Biochemist: The target is a folate-dependent protein for Fe/S cluster synthesis and repair, from a hydrothermal vent metagenome, possibly just one domain: MKIRNPKLKVSGTDAQSFLQGQLSNDIVKIIEGKWQLNAYCQHQGRVIALIWVGKQDDDFLLDFAVDLYAVVKNRLTMFALNAEVVFDKIDEQAEFSEEAQVTLVTSEKFIPQDLNLDIDEVGVSFTKGCYPGQEVVARVHYLGKPKKRLYQLECDFEVSPLDKITLENDTKTVGTVLNQVKSCFFAVLKIAEKEQTLFINNQPIKLLELADFSDQNL

The starting design is a 91-residue minibinder: NKVLKKLKKIAKKVSKKKYKGKDLDFEYFIDEDDNGDKWAVVKVYLAETGQMIYESAAKLDGGIMYNSMYAPMARIDKDGNIIDFIYETKI

Folding the sequences together gives this model.
Amino acid sequence: MKIRNPKLKVSGTDAQSFLQGQLSNDIVKIIEGKWQLNAYCQHQGRVIALIWVGKQDDDFLLDFAVDLYAVVKNRLTMFALNAEVVFDKIDEQAEFSEEAQVTLVTSEKFIPQDLNLDIDEVGVSFTKGCYPGQEVVARVHYLGKPKKRLYQLECDFEVSPLDKITLENDTKTVGTVLNQVKSCFFAVLKIAEKEQTLFINNQPIKLLELADFSDQNL
Amino acid sequence: NKVLKKLKKIAKKVSKKKYKGKDLDFEYFIDEDDNGDKWAVVKVYLAETGQMIYESAAKLDGGIMYNSMYAPMARIDKDGNIIDFIYETKI
């Protein structure tokens, strides 16, 4: 099992049922000792945060970008109403992350399908009950097709979140950078354009592969 | 829009009751989801801290409403009237 750096502990007798109603995956199916990927969505199905959830006895540990702490904690608190839940901050040093991540600047920019969370239900359950944005996410799944996906790419220069990917000599945006990890980076890209020559700031970039969250050993 | 107007009224009533004596900032807008449906959105913040303390969102043509104070979801008609509360969404 990979060590993650959780930022928030959720405890109390209603912790499981509360998180089940807030997050995109099936919290009931979490296996202790493993991390489950979830999206925390706003009501139109856009991803506020990617949240990895671990279970420790009856407590839940939530790992997500540290700059989203206030956003995530405050929103969960707002929806907790009369639930028997307690939120405790975890002050741990962040380890270097080599994974795709949603941060404050990229929050609410993508739907779960843009981030590949529907593939093998790695981050979204289509058979659980309600959570915010579920109706929108489910309609894309059952009635539509993804038009964008998350890819791993590389280049020999620095990129920043929300940098625009274009075709050669074109100002039309075909993709958006999510985050960089060393010489690789992650971006949401129109599927129809994945075989084209791609650029950021007139410099060529190379598409490597579809991003894969199925490796829980990050 | 009738749905947005109804959401505003509910947000003011509920927020004023729960946060009596506090200064509140209200934000209202129309948003579009990735399926092309338009949503009325209402957010309420504590003016002192900027913390969001209430949110609701509803489709302009009716159907689905999210509200932080009632239940995660409710069904609404085209005028924004609540028909039923939903704790489980069927596909």

Where do they meet?

Structural biologist: The binder's strands and loops lie across the target's His43 and Gln44. Around these, the target offers charged Arg46, Arg75, Glu135 and Arg139, and nonpolar Met78, Phe79 and Ile111. Every structure here is modeled, and every binding outcome is a prediction from those models rather than a measurement. Each trial is compared with the reference, the best design so far.

Biochemist: The first trial changes aspartate 34 to tyrosine and tyrosine 66 to valine. Asp34, in a loop, pairs with target Arg46 and touches Ile111, but sits near acidic Asp114. Tyr66 contacts target His43, Pro132 and Gly133. How does recognition respond?

Structural biologist: Predicted recognition improves, and this becomes the reference. Tyr34 rests against target Ile111, Val140 and Lys147, hydrogen-bonding to the Lys147 backbone, while Val66 keeps only His43. Covering nonpolar surface and removing a charge clash probably outweigh the losses.

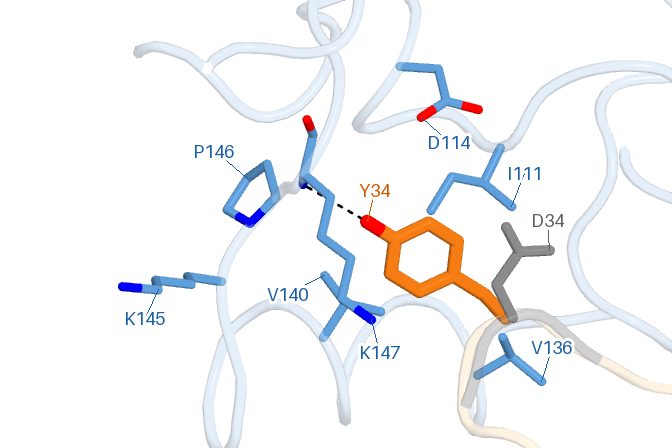
Aspartate 34 to tyrosine near target Ile111, Val140 and Lys147, with the old side chain gray, the new orange and target residues blue. Dashes in these pictures mark polar contacts in a single prediction; the text follows the consensus of the predictions, so the two can differ.

Biochemist: Next come aspartate 31 to lysine and tyrosine 87 to proline. Asp31 forms a salt bridge with target Arg46; Tyr87 has no stable contact. Stronger or weaker?

Structural biologist: Much weaker in the prediction, with no reliable placement of the binder. Lysine would face a like charge, and proline may distort its loop.

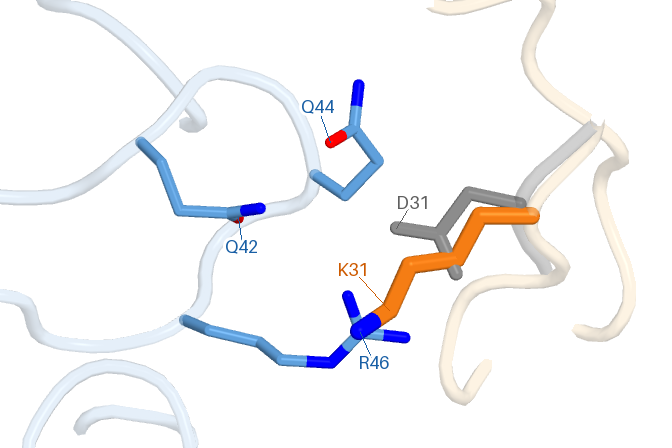
Aspartate 31 to lysine, overlaid on the earlier pose, near target Gln44 and Arg46.

Biochemist: Take tyrosine 70 to methionine and isoleucine 91 to serine. Tyr70 grazes target Leu81, and Ile91 has no consistent partner. Suppose I claim this binds better?

Structural biologist: I disagree; it is predicted to be about equal, so the reference stays. Neither new residue holds a contact, suggesting both positions are peripheral.

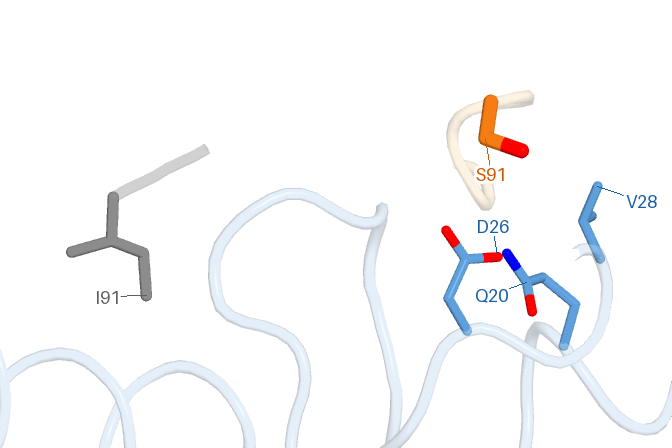
Isoleucine 91 to serine, with the old binder overlaid on the new pose, near target Gln20, Asp26 and Val28.

Biochemist: Now lysine 18 to tyrosine and valine 66 to tyrosine. Lys18, on the helix, has no lasting contact; Val66 touches target His43. What is the expected affinity change?

Structural biologist: A predicted increase, and both changes carry forward. Tyr18 reaches target Leu81. The restored Tyr66 spans target His43, Pro132 and Gly133, hydrogen-bonding to the backbone from Gly133 to Glu135. Its ring and hydroxyl plausibly reach where valine cannot, though Tyr18 may share the credit.

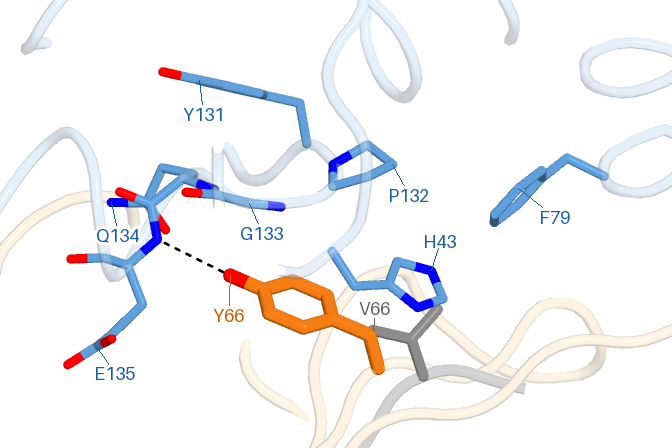
Valine 66 to tyrosine near target His43 and the stretch from Tyr131 to Glu135.

Biochemist: How do tyrosine 34 to glutamate and asparagine 35 to aspartate affect recognition? Tyr34 contacts target Ile111, Val140 and Lys147, and Asn35 lies against Arg139.

Structural biologist: Predicted recognition suffers badly. Asp35 gains a salt bridge with target Arg139, but Glu34 retains only Ile111. The new charge pair apparently cannot replace the ring's packing and the backbone hydrogen bond.

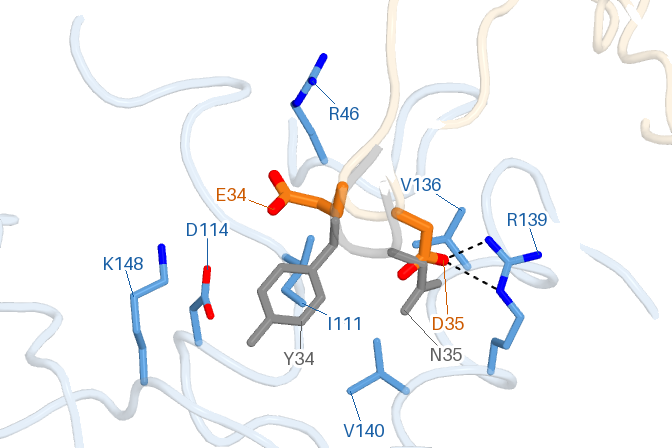
Tyrosine 34 to glutamate and asparagine 35 to aspartate near target Ile111, Arg139 and Val140.

Biochemist: Consider aspartate 31 to glutamate and tyrosine 66 to asparagine. Asp31 meets target Gln44 and Arg46; Tyr66 spans His43 and the backbone around Gly133. A tighter binder or a looser one?

Structural biologist: Far looser, as modeled, and the binder shifts. Glu31 hydrogen-bonds to target Gln44 but loses Arg46, and Asn66 reaches only His43. Side-chain length seems to matter even when charge is preserved, though either change could be responsible.

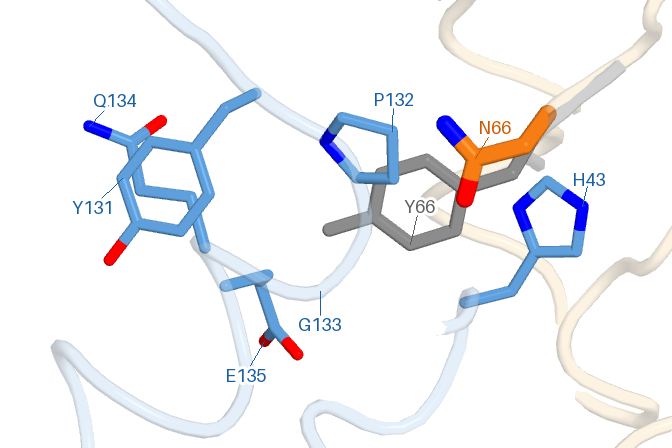
Tyrosine 66 to asparagine near target His43, Pro132 and Gly133.

Biochemist: Then isoleucine 53 to phenylalanine and alanine 57 to glutamine. On the third strand, Ile53 brushes target Met78 and Ala57 sits against His43. My claim is better binding. Agree?

Structural biologist: No, predicted binding is far worse. Both keep their partners, but the binder moves and its Glu55 leaves target His43. The added bulk may not fit.

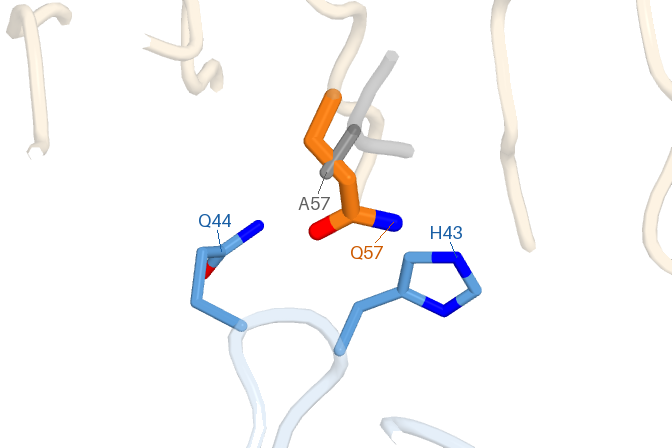
Alanine 57 to glutamine beside target His43 and Gln44.

Biochemist: This trial combines valine 41 to lysine, methionine 52 to histidine and isoleucine 86 to methionine. Val41 skims target Gln44, Met52 rests on Met78, and Ile86 grazes Cys130. What happens to affinity?

Structural biologist: A large computed decrease. Lys41 hydrogen-bonds to target Gln44, His52 stays on Met78, and Met86 loses its contact. Histidine may suit that greasy neighbor poorly, but the contacts identify no clear cause.

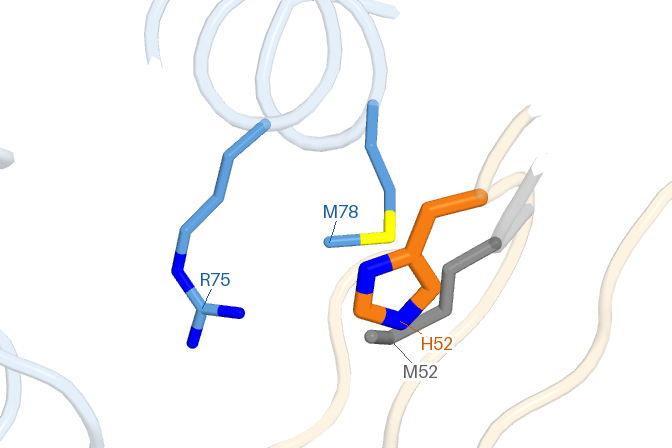
Methionine 52 to histidine near target Arg75 and Met78.

Biochemist: What do lysine 59 to glutamine and serine 68 to asparagine do to recognition? Lys59 pairs with target Glu135, though near positive Arg139; Ser68 nestles against Met78 and Phe79.

Structural biologist: It suffers in the prediction. Asn68 keeps its neighbors and adds a hydrogen bond to the target's Met78 backbone, but Gln59 hardly reaches Glu135. The lost salt bridge may matter more than the relieved repulsion.

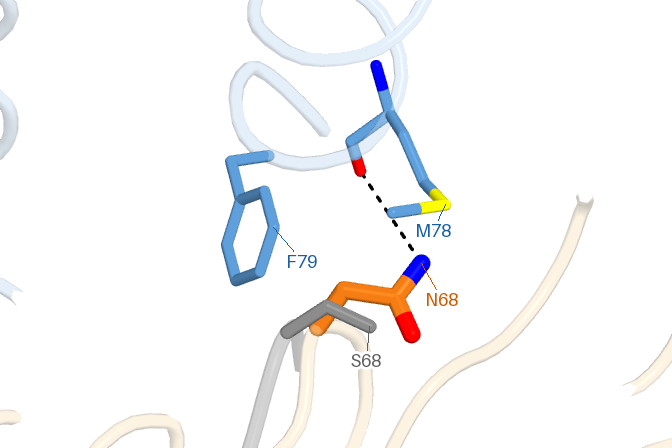
Serine 68 to asparagine beside target Met78 and Phe79.

Biochemist: Next, glutamate 32 to leucine and tyrosine 87 to phenylalanine. In this reference both hydrogen-bond through their backbones, Glu32 to target Arg46 and Tyr87 to Cys130. Stronger or weaker?

Structural biologist: Weaker, by prediction. Leu32 keeps its bond, while Phe87 loses contact and binder Thr89 leaves target Gln134. That loop may loosen, but the contacts don't explain why.

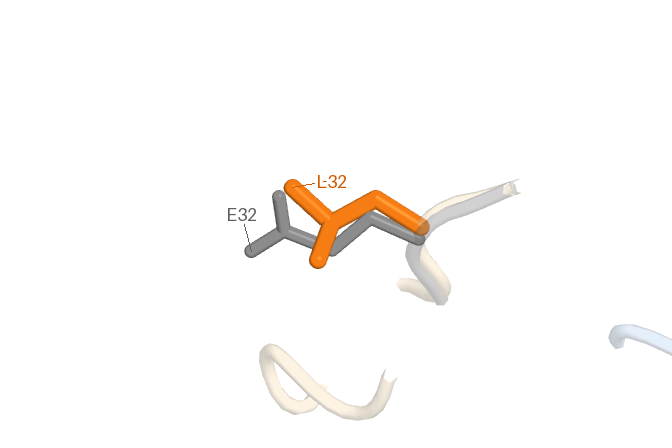
Glutamate 32 to leucine, with no target residue close enough to draw.

Biochemist: Take glutamate 55 to arginine, serine 68 to arginine and methionine 69 to glutamine. Glu55 pairs with target Arg75 and touches His43 and Met78, Ser68 meets Met78 and Phe79, and Met69 touches Leu81. Would you accept that this binds better?

Structural biologist: No, it is predicted to be far worse, and no convincing complex emerges. Arg55 would likely repel target Arg75, while the other changes bring charge and polarity to a nonpolar patch.

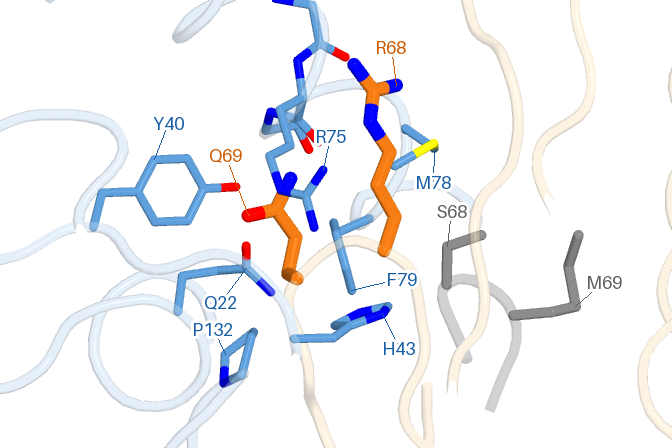
Methionine 69 to glutamine and serine 68 to arginine, overlaid on the earlier pose, near target Arg75, Met78 and Phe79.

Biochemist: Now alanine 57 to methionine and lysine 59 to tyrosine, whose original side chains meet target His43 and Glu135 respectively. What is expected for affinity?

Structural biologist: A steep predicted decrease. Met57 touches target His43 and Gln44, and Tyr59 leans on Glu135 without a salt bridge. Crowding at 57 and the missing charge at 59 would both fit earlier trials.

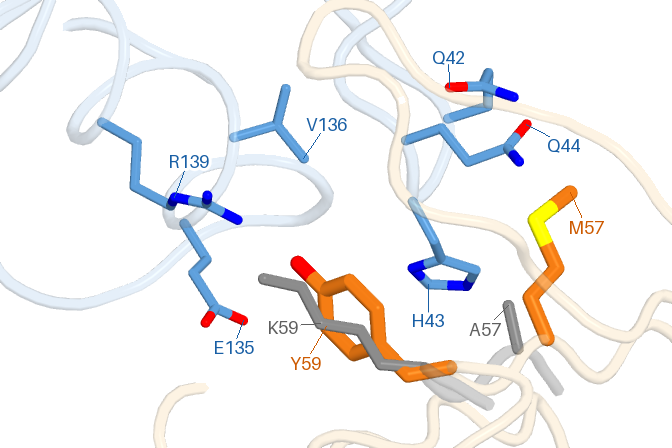
Lysine 59 to tyrosine and alanine 57 to methionine near target His43, Gln44 and Glu135.

Biochemist: How does recognition fare with serine 68 to lysine and proline 72 to threonine? Ser68 lies against target Met78 and Phe79, and Pro72 against Cys130.

Structural biologist: It falls sharply in the model. The binder shifts, and neither new residue keeps a partner. A long, charged side chain probably fits poorly at 68, and losing proline may relax the loop.

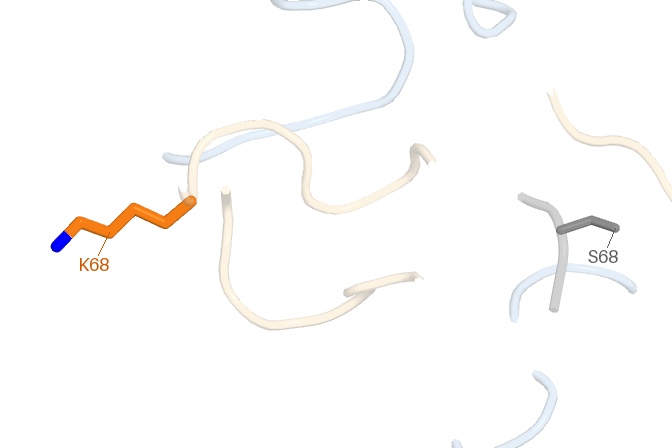
Serine 68 to lysine, with the old binder overlaid on the new pose and no target residue close enough to draw.

Biochemist: Consider aspartate 31 to alanine, tyrosine 34 to glutamine and lysine 59 to aspartate. Asp31 and Lys59 pair with target Arg46 and Glu135, and Tyr34 covers Ile111 and Val140. Tighter or looser?

Structural biologist: Predicted to be much looser, with no dependable binding arrangement. The changes remove both charge pairs and the ring, and Asp59 would face an acid, so the costs probably compound.

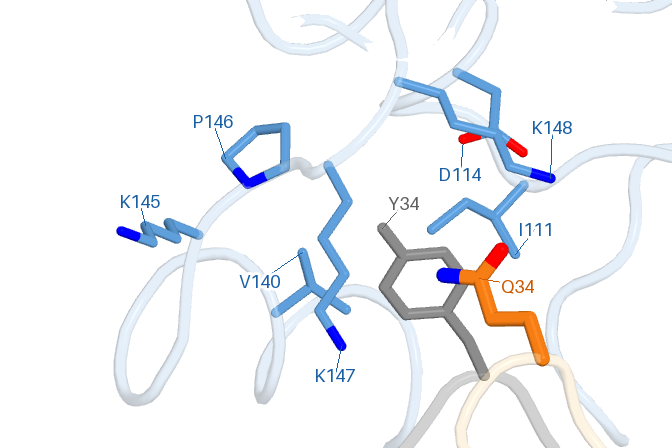
Tyrosine 34 to glutamine, overlaid on the earlier pose, near target Ile111, Val140 and Lys147.

Biochemist: Then methionine 69 to leucine and threonine 89 to isoleucine. Met69 touches target Leu81; Thr89 hydrogen-bonds to the Lys128 backbone and contacts Gly129 and Gln134. I propose better binding. Agree?

Structural biologist: I disagree; computed binding is far worse. The binder moves, Leu69 only skims target Met78 and Leu81, and Ile89 disengages. Losing threonine's hydroxyl or methionine's flexible reach could explain it.

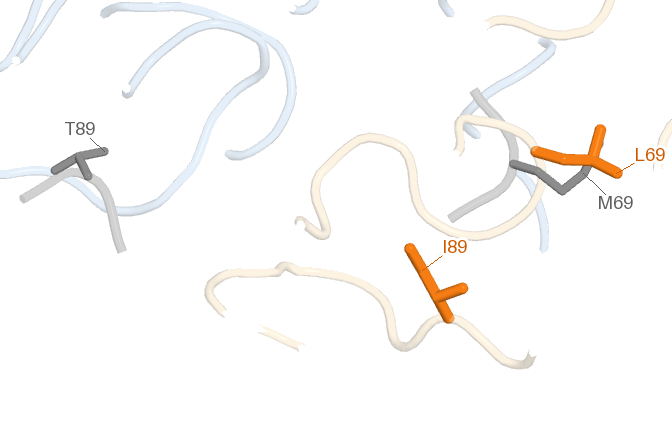
Threonine 89 to isoleucine and methionine 69 to leucine, with the old binder overlaid on the new pose and no target residue close enough to draw.

Biochemist: Next are glutamate 55 to serine and methionine 73 to asparagine. Glu55 pairs with target Arg75, and Met73 rests on Cys130. Which way does affinity go?

Structural biologist: A long way down, as predicted by the model. The binder shifts and both positions lose contact. Serine lacks the charge and reach for target Arg75, and asparagine is probably a poor substitute for nonpolar packing.

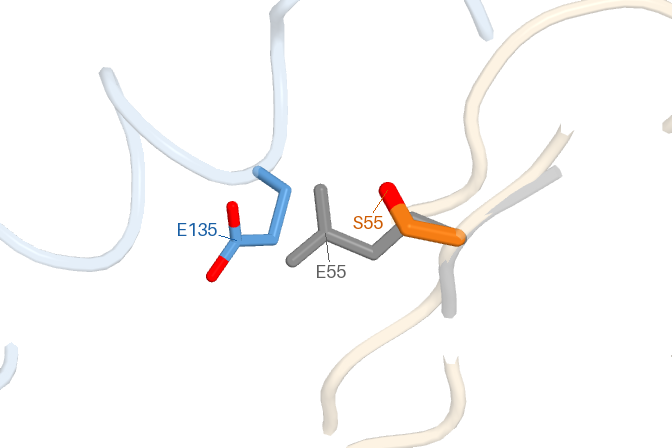
Glutamate 55 to serine, with the old binder overlaid on the new pose, near target Glu135.

Biochemist: What about recognition with tryptophan 39 to phenylalanine and threonine 89 to serine? Trp39 lies against target Gln44; Thr89 contacts Lys128, Gly129 and Gln134.

Structural biologist: Predicted recognition suffers greatly. Phe39 still meets target Gln44, but Ser89 loses the Lys128 hydrogen bond and merely brushes Gly21, Gly129 and Cys130. A hydroxyl alone may not suffice there, or the smaller ring may be costly.

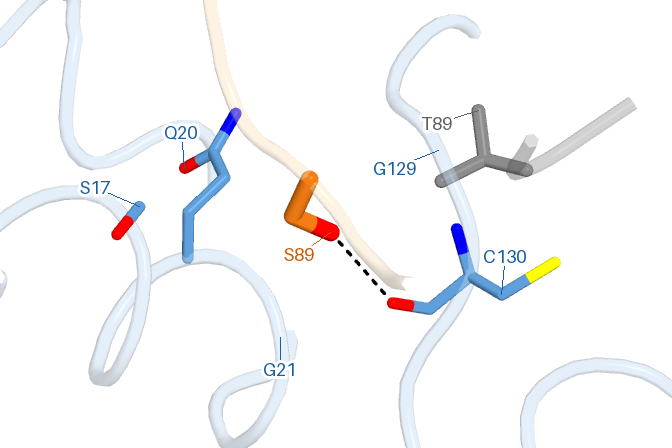
Threonine 89 to serine near target Gly21, Gly129 and Cys130.

Biochemist: Take isoleucine 53 to valine, alanine 57 to serine and phenylalanine 85 to tyrosine. Ile53 grazes target Met78, Ala57 sits against His43, and Phe85 has no stable partner. Stronger or weaker?

Structural biologist: Stronger in the prediction, so this becomes the reference. Ser57 hydrogen-bonds to target His43 and Gln44, while Val53 and Tyr85 add no contacts. Binder Tyr18 leaves target Leu81, and Thr89 leaves Gln134. Serine plausibly adds polar bonds without the bulk of glutamine or methionine, though no trial isolates it.

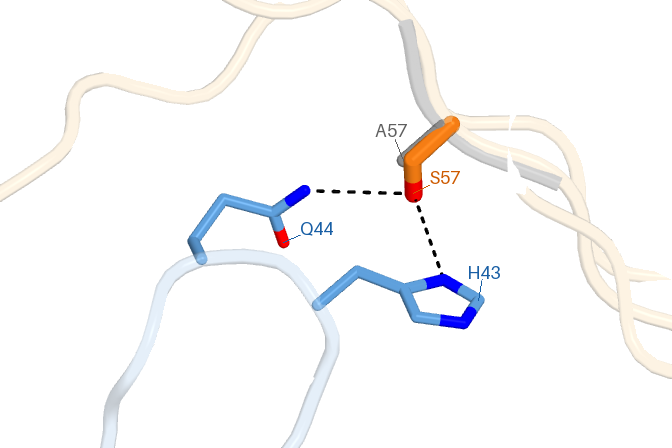
Alanine 57 to serine beside target His43 and Gln44.

Biochemist: Which design is best overall?

Structural biologist: That last one, which has a confidently modeled interface and is predicted to bind far better than the start: NKVLKKLKKIAKKVSKKYYKGKDLDFEYFIDEDYNGDKWAVVKVYLAETGQMVYESSAKLDGGIMYNSMYAPMARIDKDGNIIDYIYETKI

It carries the new Tyr18, Tyr34, Val53, Ser57 and Tyr85, with Tyr66 restored.

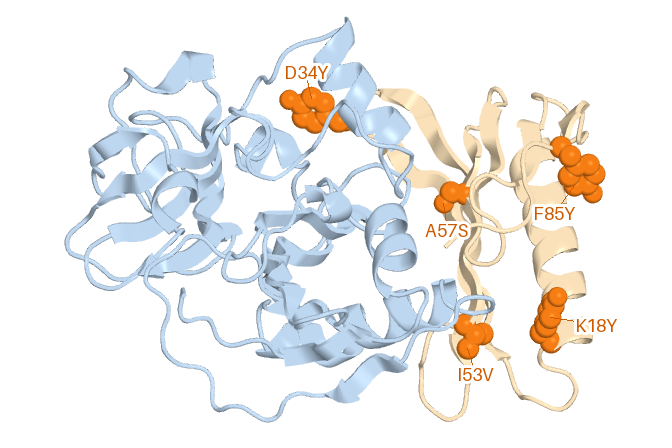
The final complex, target pale blue and binder pale orange, with side chains that differ from the start as orange spheres.

Biochemist: So what does this target want from a binder?

Structural biologist: The changes came in groups, so individual preferences are inferred. The predictions favor tyrosine at binder position 34, covering target Ile111 and Val140, and at 66, between His43 and Glu135. Position 57 suits a small hydrogen-bonding residue facing target His43 and Gln44. Charges should stay matched: binder Asp31, Asp37, Glu55 and Lys59 pair with target Arg46, Arg139, Arg75 and Glu135 respectively.

The target's Met78, Phe79 and Leu81 patch appears to suit the binder's Met52, compact Ser68 and Met69. Trp39, against target Gln44, and Thr89 also look worth keeping. The predictions disfavor reversing or removing the paired charges, acids at 34, bulk at 57, and long, positively charged side chains at 68.